# Substitutions in an antibody Fv directed at YabP

The target is sporulation protein YabP from Bacillota.

Target sequence: MEDKDFDGAEGHVVTITNREQVSIGGVIHVDSFDDQEIIVDTDLGTLNLKGEDLHIKQLSLDEGYLEVEGVVNSVAYSIRPKGRGERAKSLLERILR

Starting Fv, numbered sequentially along each chain: VH: QVQLVQSGAEVKKPGASVKVSCKGSGYTFTGQNLHWVRQAPGQRLEWIGEINPYRGRAKYNQKFKGRVTLTVDISASTAYMELSSLRSEDTAVYYCARLNLELLGALDIWGQGTLVTVSS VL: DVVMTQSPLSLPVTPGEPASISCRSSQSLQYRYGDDYLNWYLQKPGQSPQLLIYGASNRFSGVPDRFSGSGSGTDFTLKISRVEAEDVGVYYCMQSLGRPYTFGQGTKVEIK

Modelled complex:
């Protein structure tokens, strides 16, 4: 039932189970992974997962799927630290040309 | 072709420092963590630490606490391991190795090794 | 630290015969729901270590199918179904569940 209900057009999905497992769909690229932080580009933006004792359980970039175990502290979408500033600067440079 | 190429052999006196380089090519350098492992003559492999090149965050084996510093130069795709206050028991081959996220964090590519000899 | 213990430490073999290497950890290498963070490496004479098996039982790309890994928890085995001359070297198990990551003593496989 549940797999059929979610099949088809879903892009990016995050499932957090017991704050101990995270499944992430729509994964385009893993920018960073260590025991405290995961930074992932997804179909809907850059996702920051913060935690403790994080371990990779599965990664398939062909399927766009990442599964992680550990203690989950936060999940947030973020703009890369220089993305806003660089985009604004780049837009200004194009306009002033 | 993914490669890790290390700097050449070094001979040092006790109390000196050594800095070994590890240049990565053929992959996105910031996307995979680098680990450092050494092997003294006739001994098992020993993990020194790891560095996340994206954040520059390092973790160390407590045995080396205070003597090892791991750094990266992202623009040169190069990681560095510096070991200070060298002792004769630090004589070993030092390896860098790449962690592969798709292989459950196994170390899939290893540098050729750098022999560091500490002689009195 | 997790202690990794291999046996035997020396393994002379006749070409074409099977070989088996045991690795035991002082703690379970299984994280919560399944995967064992145990890897096997081969260090051929004069070379860097090379990955053979990851996750206790998964063969790395390009590794011949005569190599197989099994076990879980604290007890792991690497088997070579028919040893060839190119298989000589020192075999290491390694745990990557907890820091510091630790290796076994190594098992030297050589042709007799």
């Amino acid at each position: 039932m549940e797999d059929k209900d979610f099949d088809g057009a879903e892009g990016h999905v995050v499932t957090i189970t017991n704050r101990e497992q995270v499944s992430i769909g729509g994964v385009i690229h893993v920018d960073s992974f260590d025991d405290q932080e995961i930074i992932v580009d997804t179909d809907l933006g850059t996702l920051n997962l913060k935690g403790e004792d994080l371990h990779i359980k599965q990664l398939s970039l062909d399927e766009g799927y990442l599964e992680v175990e550990g203690v989950v502290n936060s999940v947030a979408y973020s703009i890369r630290p220089k993305g806003r500033g660089e985009r604004a600067k780049s837009l200004l440079e194009r306009i002033l040309r | 072709q993914v490669q890790l190429v290390q700097s050449g052999a070094e001979v040092k006196k006790p109390g000196a420092s050594v800095k070994v380089s590890c240049k990565g090519s053929g992959y996105t350098f910031t996307g995979q963590n680098l680990h450092w492992v050494r092997q003294a003559p006739g001994q098992r492999l020993e993990w020194i630490g790891e560095i996340n090149p994206y954040r520059g965050r390092a973790k160390y084996n407590q045995k080396f606490k205070g003597r090892v510093t791991l750094t990266v130069d992202i623009s040169a795709s190069t990681a560095y391991m510096e070991l200070s206050s060298l002792r004769s028991e630090d004589t070993a081959v030092y390896y860098c190795a790449r962690l592969n996220l798709e292989l459950l964090g196994a170390l899939d590519i290893w540098g050729q090794g750098t022999l560091v000899t500490v002689s009195s | 630290d997790v202690v990794m213990t291999q046996s035997p430490l020396s393994l002379p073999v006749t070409p074409g015969e099977p070989a088996s290497i045991s690795c035991r950890s002082s703690q379970s290498l299984q994280y919560r729901y399944g995967d064992d963070y145990l890897n096997w490496y081969l260090q051929k004479p004069g070379q860097s270590p090379q990955l053979l098996i990851y996750g206790a039982s998964n063969r790395f790309s390009g590794v011949p199918d005569r190599f197989s890994g099994s076990g879980s928890g604290t007890d792991f085995t690497l088997k070579i179904s028919r040893v060839e001359a190119e298989d000589v070297g020192v075999y290491y198990c390694m745990q990557s569940l907890g820091r510091p990551y630790t290796f076994g003593q190594g098992t030297k496989v050589e042709i007799k």

All structures and binding outcomes described here are computed, not measured.

## 1. Light-chain positions 33, 35 and 37

Light-chain Y33->L, D35->Y and Y37->F are predicted to be strongly deleterious relative to the starting design, which remains the reference. Originally, Y33 rests against target Q21, D35 pairs with target K57, and Y37 contacts target H55 and hydrogen-bonds to the I56 backbone. The variant has no reliable pose, so blaming the lost charge or hydroxyl is only an inference.

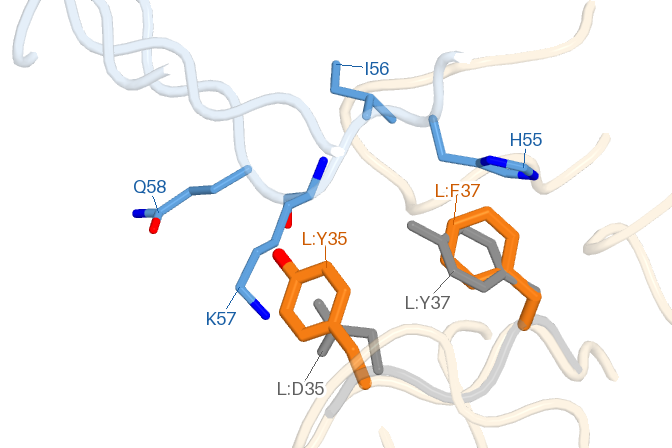
Light-chain Y37->F and D35->Y overlaid on the reference pose near target H55 to Q58, with old side chains gray, new ones orange and target residues blue. Only one of the repeated predictions is pictured each time, with dashes for its possible hydrogen bonds; the discussion ignores those that don't recur across predictions.

## 2. Heavy-chain positions 28, 55 and 105

With heavy-chain T28->R, R55->K and G105->Y, the design is predicted to bind better and becomes the reference. R28 reaches target H29 and forms a salt bridge with D31, where threonine made no stable contact. K55 keeps the bridge to target E37 and adds D34. Whereas glycine only grazed target I56, Y105 lies against F33 and I56 and hydrogen-bonds to the I56 backbone.

Charge pairing and aromatic packing along these strands plausibly outweigh the losses, which include the hydrogen bond from heavy-chain N33 to the target F33 backbone.

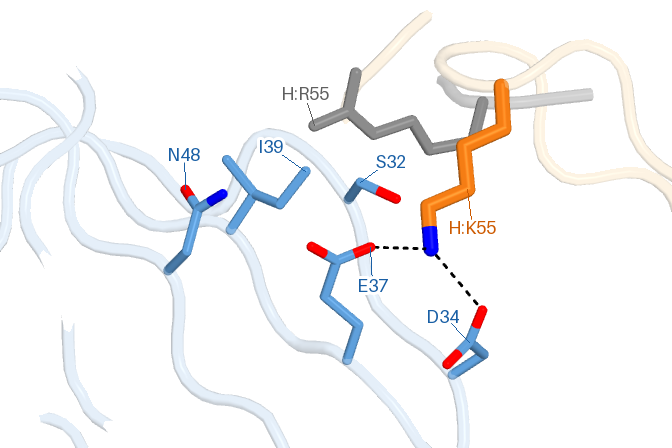
Heavy-chain R55->K beside target D34 and E37.

## 3. Heavy-chain positions 33 and 54, light-chain position 60

The calculation favors heavy-chain N33->S and Y54->K with light-chain F60->A, and all three are carried forward. Y54 touched target D31, S32 and I39, while K54 retains only S32. Neither S33 nor A60 steadily contacts the target. The benefit may be indirect: although some polar contacts disappear, heavy-chain T30 gains a hydrogen bond to the target D31 backbone, and heavy-chain N52 regains one to target D34.

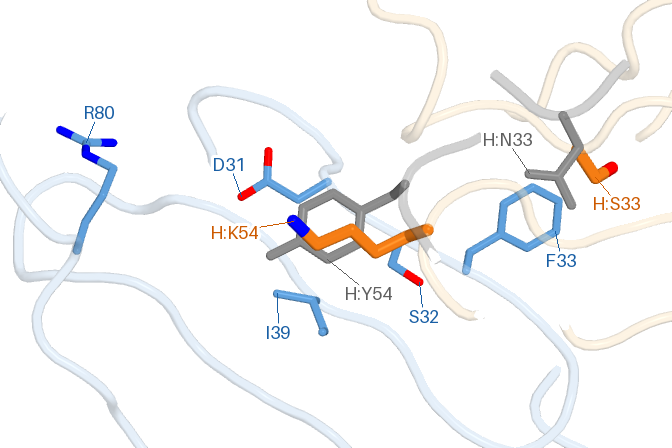
Heavy-chain Y54->K and N33->S near target D31, S32, F33 and I39.

## 4. Heavy-chain positions 52 and 99

Heavy-chain N52->G and L99->W are strongly disfavored by the calculation, and no dependable pose emerges. Glycine removes an amide that hydrogen-bonds to target S32, D34 and the F33 backbone. L99 has no stable target contact, but a bulky tryptophan might disturb its loop.

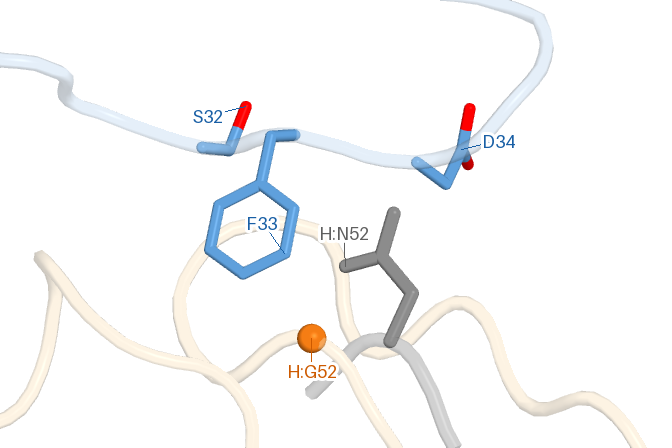
Heavy-chain N52->G beside target S32, F33 and D34.

## 5. Heavy-chain positions 54 and 59, light-chain position 37

Combining heavy-chain K54->S and K59->A with light-chain Y37->D is predicted to make binding much worse. S54 still touches target S32, but A59 loses the salt bridge to target D35, which light-chain R99 takes up. D37 hydrogen-bonds to target H55 without the packing that tyrosine supplied, suggesting that the ring matters too.

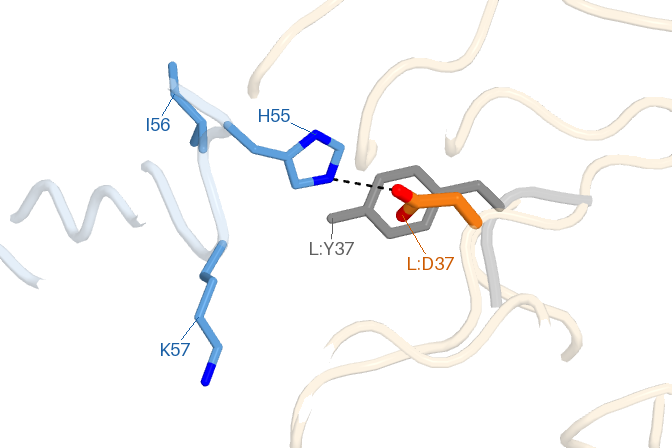
Light-chain Y37->D near target H55, I56 and K57.

## 6. Heavy-chain positions 28, 33 and 105

Heavy-chain R28->S, S33->N and Y105->I are predicted to be highly deleterious. S28 loses target H29 and D31, and I105 only brushes target I56, giving up tyrosine's backbone hydrogen bond and broad packing. N33 bonds to the target F33 backbone again and heavy-chain K54 pairs with target D31, apparently without compensating.

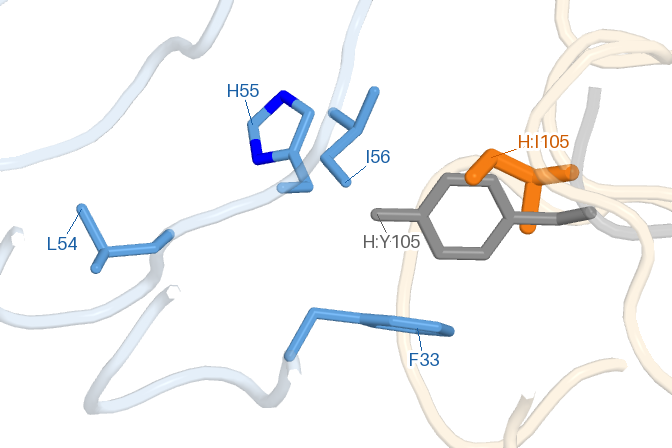
Heavy-chain Y105->I near target F33, H55 and I56.

## 7. Heavy-chain positions 99, 104 and 105

The calculation strongly disfavors heavy-chain L99->R, L104->I and Y105->K. Of the original residues, only Y105 engages the target substantially. Lysine probably suits the nonpolar surface of target F33 and I56 poorly, though the complex is too uncertain to confirm this.

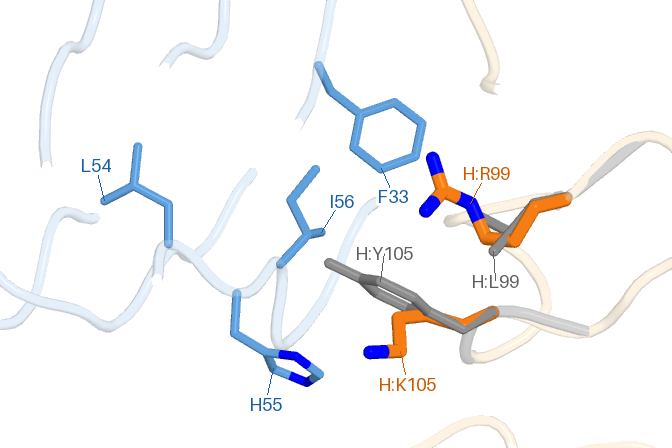
Heavy-chain Y105->K and L99->R overlaid on the reference pose near target F33 and I56.

## 8. Heavy-chain positions 28, 33 and 104

A design carrying heavy-chain R28->K, S33->E and L104->Q is predicted to bind worse. K28 preserves the bridge to target D31 but trades H29 for V30. E33 touches target F33, and Q104 loses a marginal contact with target K57. These contacts do not clearly explain the decline, although glutamate may be unwelcome beside an acidic strand.

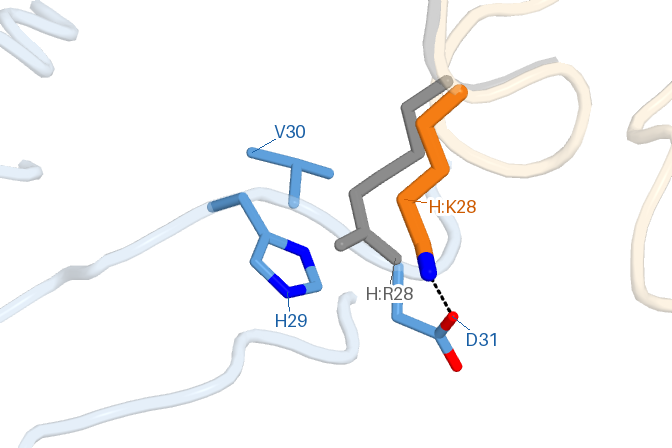
Heavy-chain R28->K beside target H29, V30 and D31.

## 9. Heavy-chain positions 99 and 102, light-chain position 32

For heavy-chain L99->D and E102->W with light-chain R32->H, predicted binding is far worse. In the reference, E102 lies against target L59 and L61 and hydrogen-bonds to the L61 backbone, while R32 pairs with target E69. The variant cannot be placed reliably, leaving the cause unresolved.

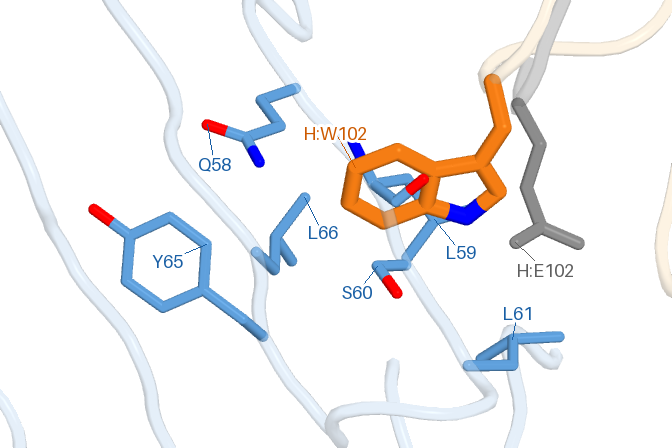
Heavy-chain E102->W overlaid on the reference pose near target L59 and L61.

## 10. Heavy-chain positions 28, 32 and 105

Heavy-chain R28->S, Q32->H and Y105->L are heavily disfavored by the calculation and yield no trustworthy pose. Q32 has no steady target contact to lose. As in design 6, the likelier costs are R28's bridge to target D31 and Y105's fit against target F33, H55 and I56.

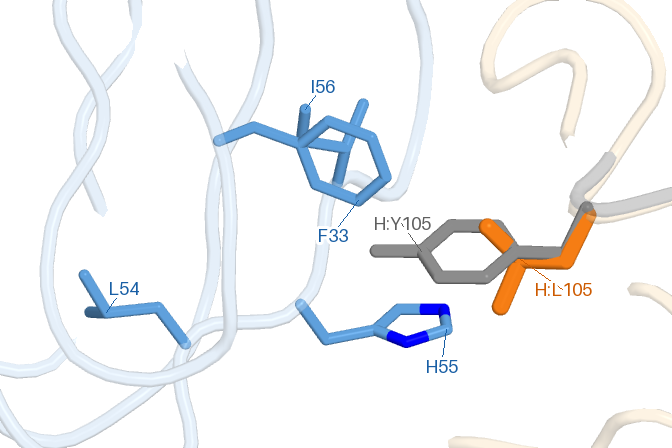
Heavy-chain Y105->L overlaid on the reference pose near target F33, H55 and I56.

## 11. Light-chain positions 32 and 33

Light-chain R32->N and Y33->E are predicted to be beneficial, giving a new reference. N32 replaces arginine's salt bridge and packing at target E69 with a hydrogen bond, so a positive charge appears unnecessary here. Position 33 makes no stable contact before or after, and the contacts leave the gain unexplained.

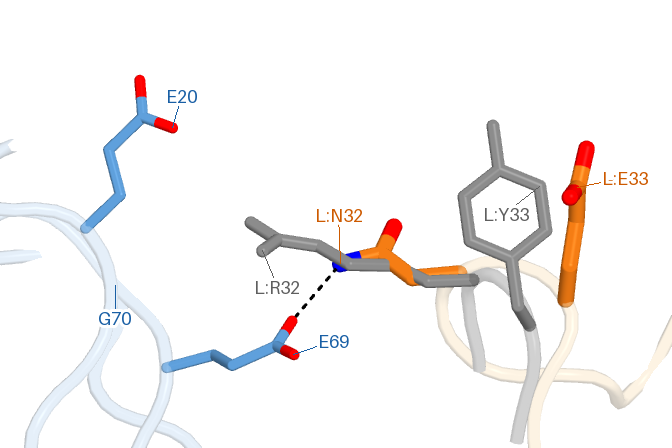
Light-chain R32->N and Y33->E near target E20, E69 and G70.

## 12. Heavy-chain positions 57 and 105, light-chain position 37

Heavy-chain R57->K and Y105->D with light-chain Y37->Q are predicted to be severely deleterious. R57 bridges target D34 and E37, which lysine may span less well, and both tyrosines flank target H55. Their small polar replacements probably leave that surface uncovered, but no reliable pose is available.

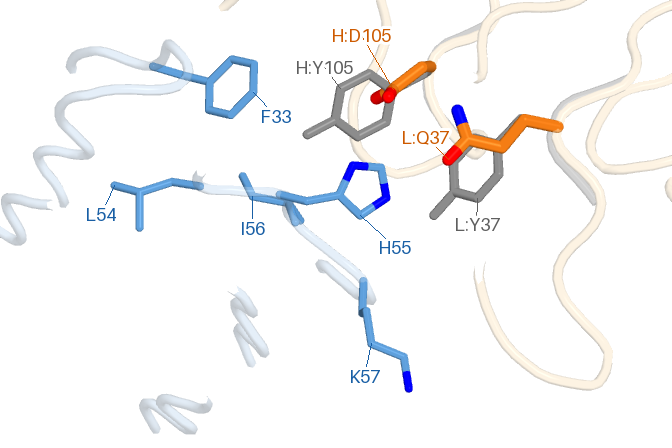
Heavy-chain Y105->D and light-chain Y37->Q overlaid on the reference pose around target H55 and I56.

## 13. Heavy-chain positions 52 and 105, light-chain position 37

With heavy-chain N52->D and Y105->H plus light-chain Y37->P, the design is predicted to bind far worse, and its placement is uncertain. Aspartate could be repelled by target D34, to which N52 hydrogen-bonds. Neither histidine nor proline is likely to reproduce the tyrosines' reach around target H55.

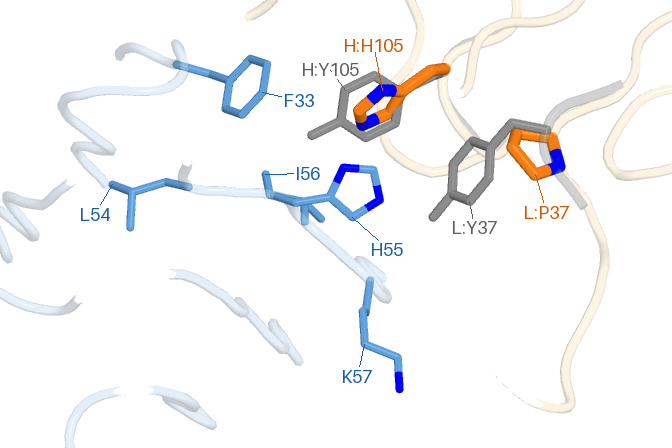
Heavy-chain Y105->H and light-chain Y37->P overlaid on the reference pose around target H55 and I56.

## 14. Heavy-chain positions 101 and 105, light-chain position 31

The calculation strongly disfavors heavy-chain L101->V and Y105->I with light-chain Y31->R. V101 keeps target F33 and I56 and adds V30, but I105 retains only target F33. R31 hydrogen-bonds to target H55 while losing tyrosine's packing against K57 and E69. Losing both rings may outweigh the new contacts.

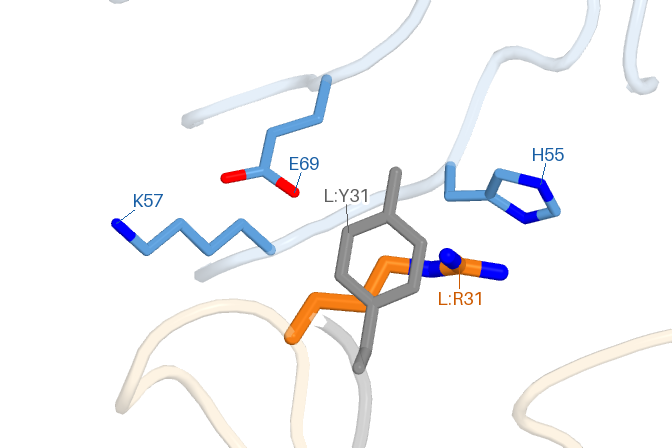
Light-chain Y31->R beside target H55, K57 and E69.

## 15. Heavy-chain position 104, light-chain position 35

Heavy-chain L104->I with light-chain D35->Y is predicted to be deleterious. I104 loses a glancing contact with target K57. Y35, like the aspartate, only skims that lysine, and also brushes target Q58. Such small changes explain little, though removing a negative charge near the lysine may contribute.

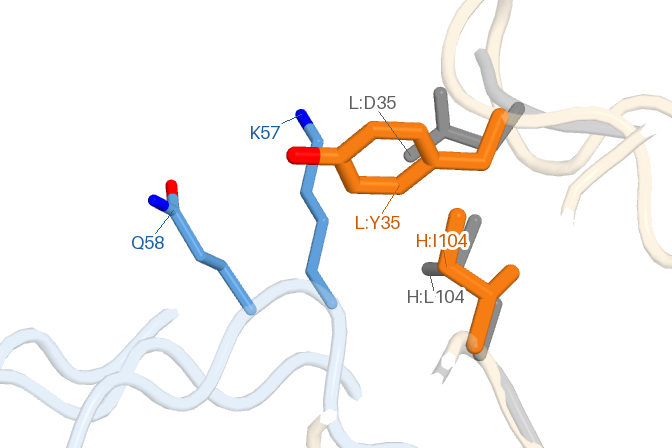
Light-chain D35->Y and heavy-chain L104->I near target K57 and Q58.

## 16. Heavy-chain position 105, light-chain position 31

Heavy-chain Y105->F and light-chain Y31->I give much worse predicted binding, without a dependable pose. Phenylalanine lacks the hydroxyl that presumably bonds to the target I56 backbone, and isoleucine replaces a ring lying across target H55, K57 and E69. Either loss could be responsible.

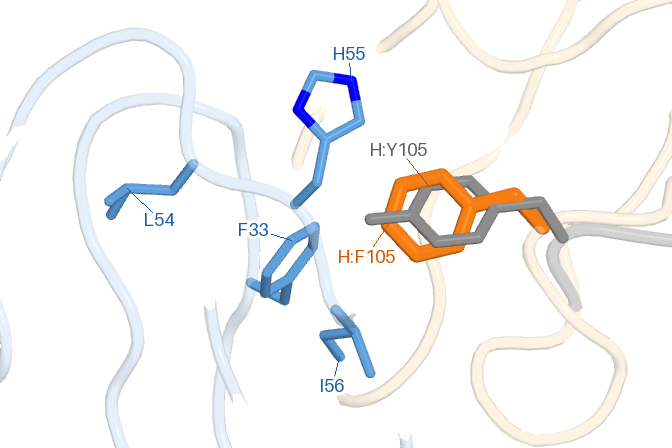
Heavy-chain Y105->F near target F33, H55 and I56.

## What the predictions favor against YabP

Design 11 is the best overall, with a confidently modelled interface and far better predicted binding than the start. It carries heavy-chain T28->R, N33->S, Y54->K, R55->K and G105->Y, and light-chain R32->N, Y33->E and F60->A.

Final sequence: VH: QVQLVQSGAEVKKPGASVKVSCKGSGYRFTGQSLHWVRQAPGQRLEWIGEINPKKGRAKYNQKFKGRVTLTVDISASTAYMELSSLRSEDTAVYYCARLNLELLYALDIWGQGTLVTVSS VL: DVVMTQSPLSLPVTPGEPASISCRSSQSLQYNEGDDYLNWYLQKPGQSPQLLIYGASNRASGVPDRFSGSGSGTDFTLKISRVEAEDVGVYYCMQSLGRPYTFGQGTKVEIK

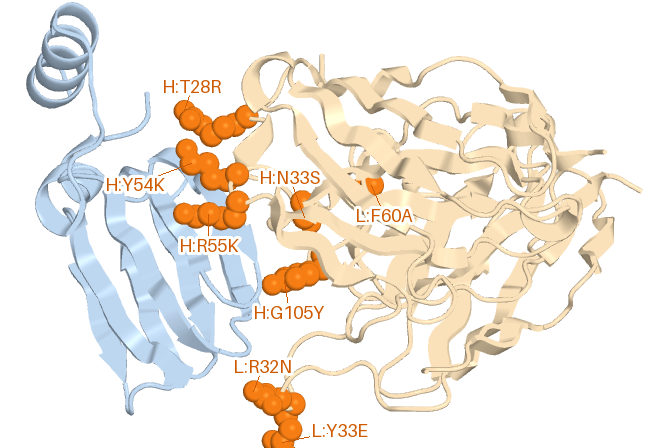
The final complex, with the target pale blue, the binder pale orange and substituted side chains as orange spheres.

Because substitutions always come in groups, preferences at single positions are inferences. Along the target's acidic stretch, the predictions favor basic heavy-chain residues: R28 facing D31, K55 facing E37, R57 spanning D34 and E37, and K59 facing D35. Among them, heavy-chain N52 supplies a neutral amide for hydrogen bonding.

Around target F33, H55 and I56, they favor tyrosines at heavy-chain 105 and light-chain 31 and 37, alongside nonpolar heavy-chain L101. Heavy-chain E102 and light-chain N32 add hydrogen bonds to the target L61 backbone and E69, respectively.

The predictions argue most consistently against replacing those tyrosines, since every design that does so fares far worse. Designs that alter heavy-chain R28 or N52 are also disfavored, as are those that alter heavy-chain L99 or L104, even though these leucines make little or no contact with the target.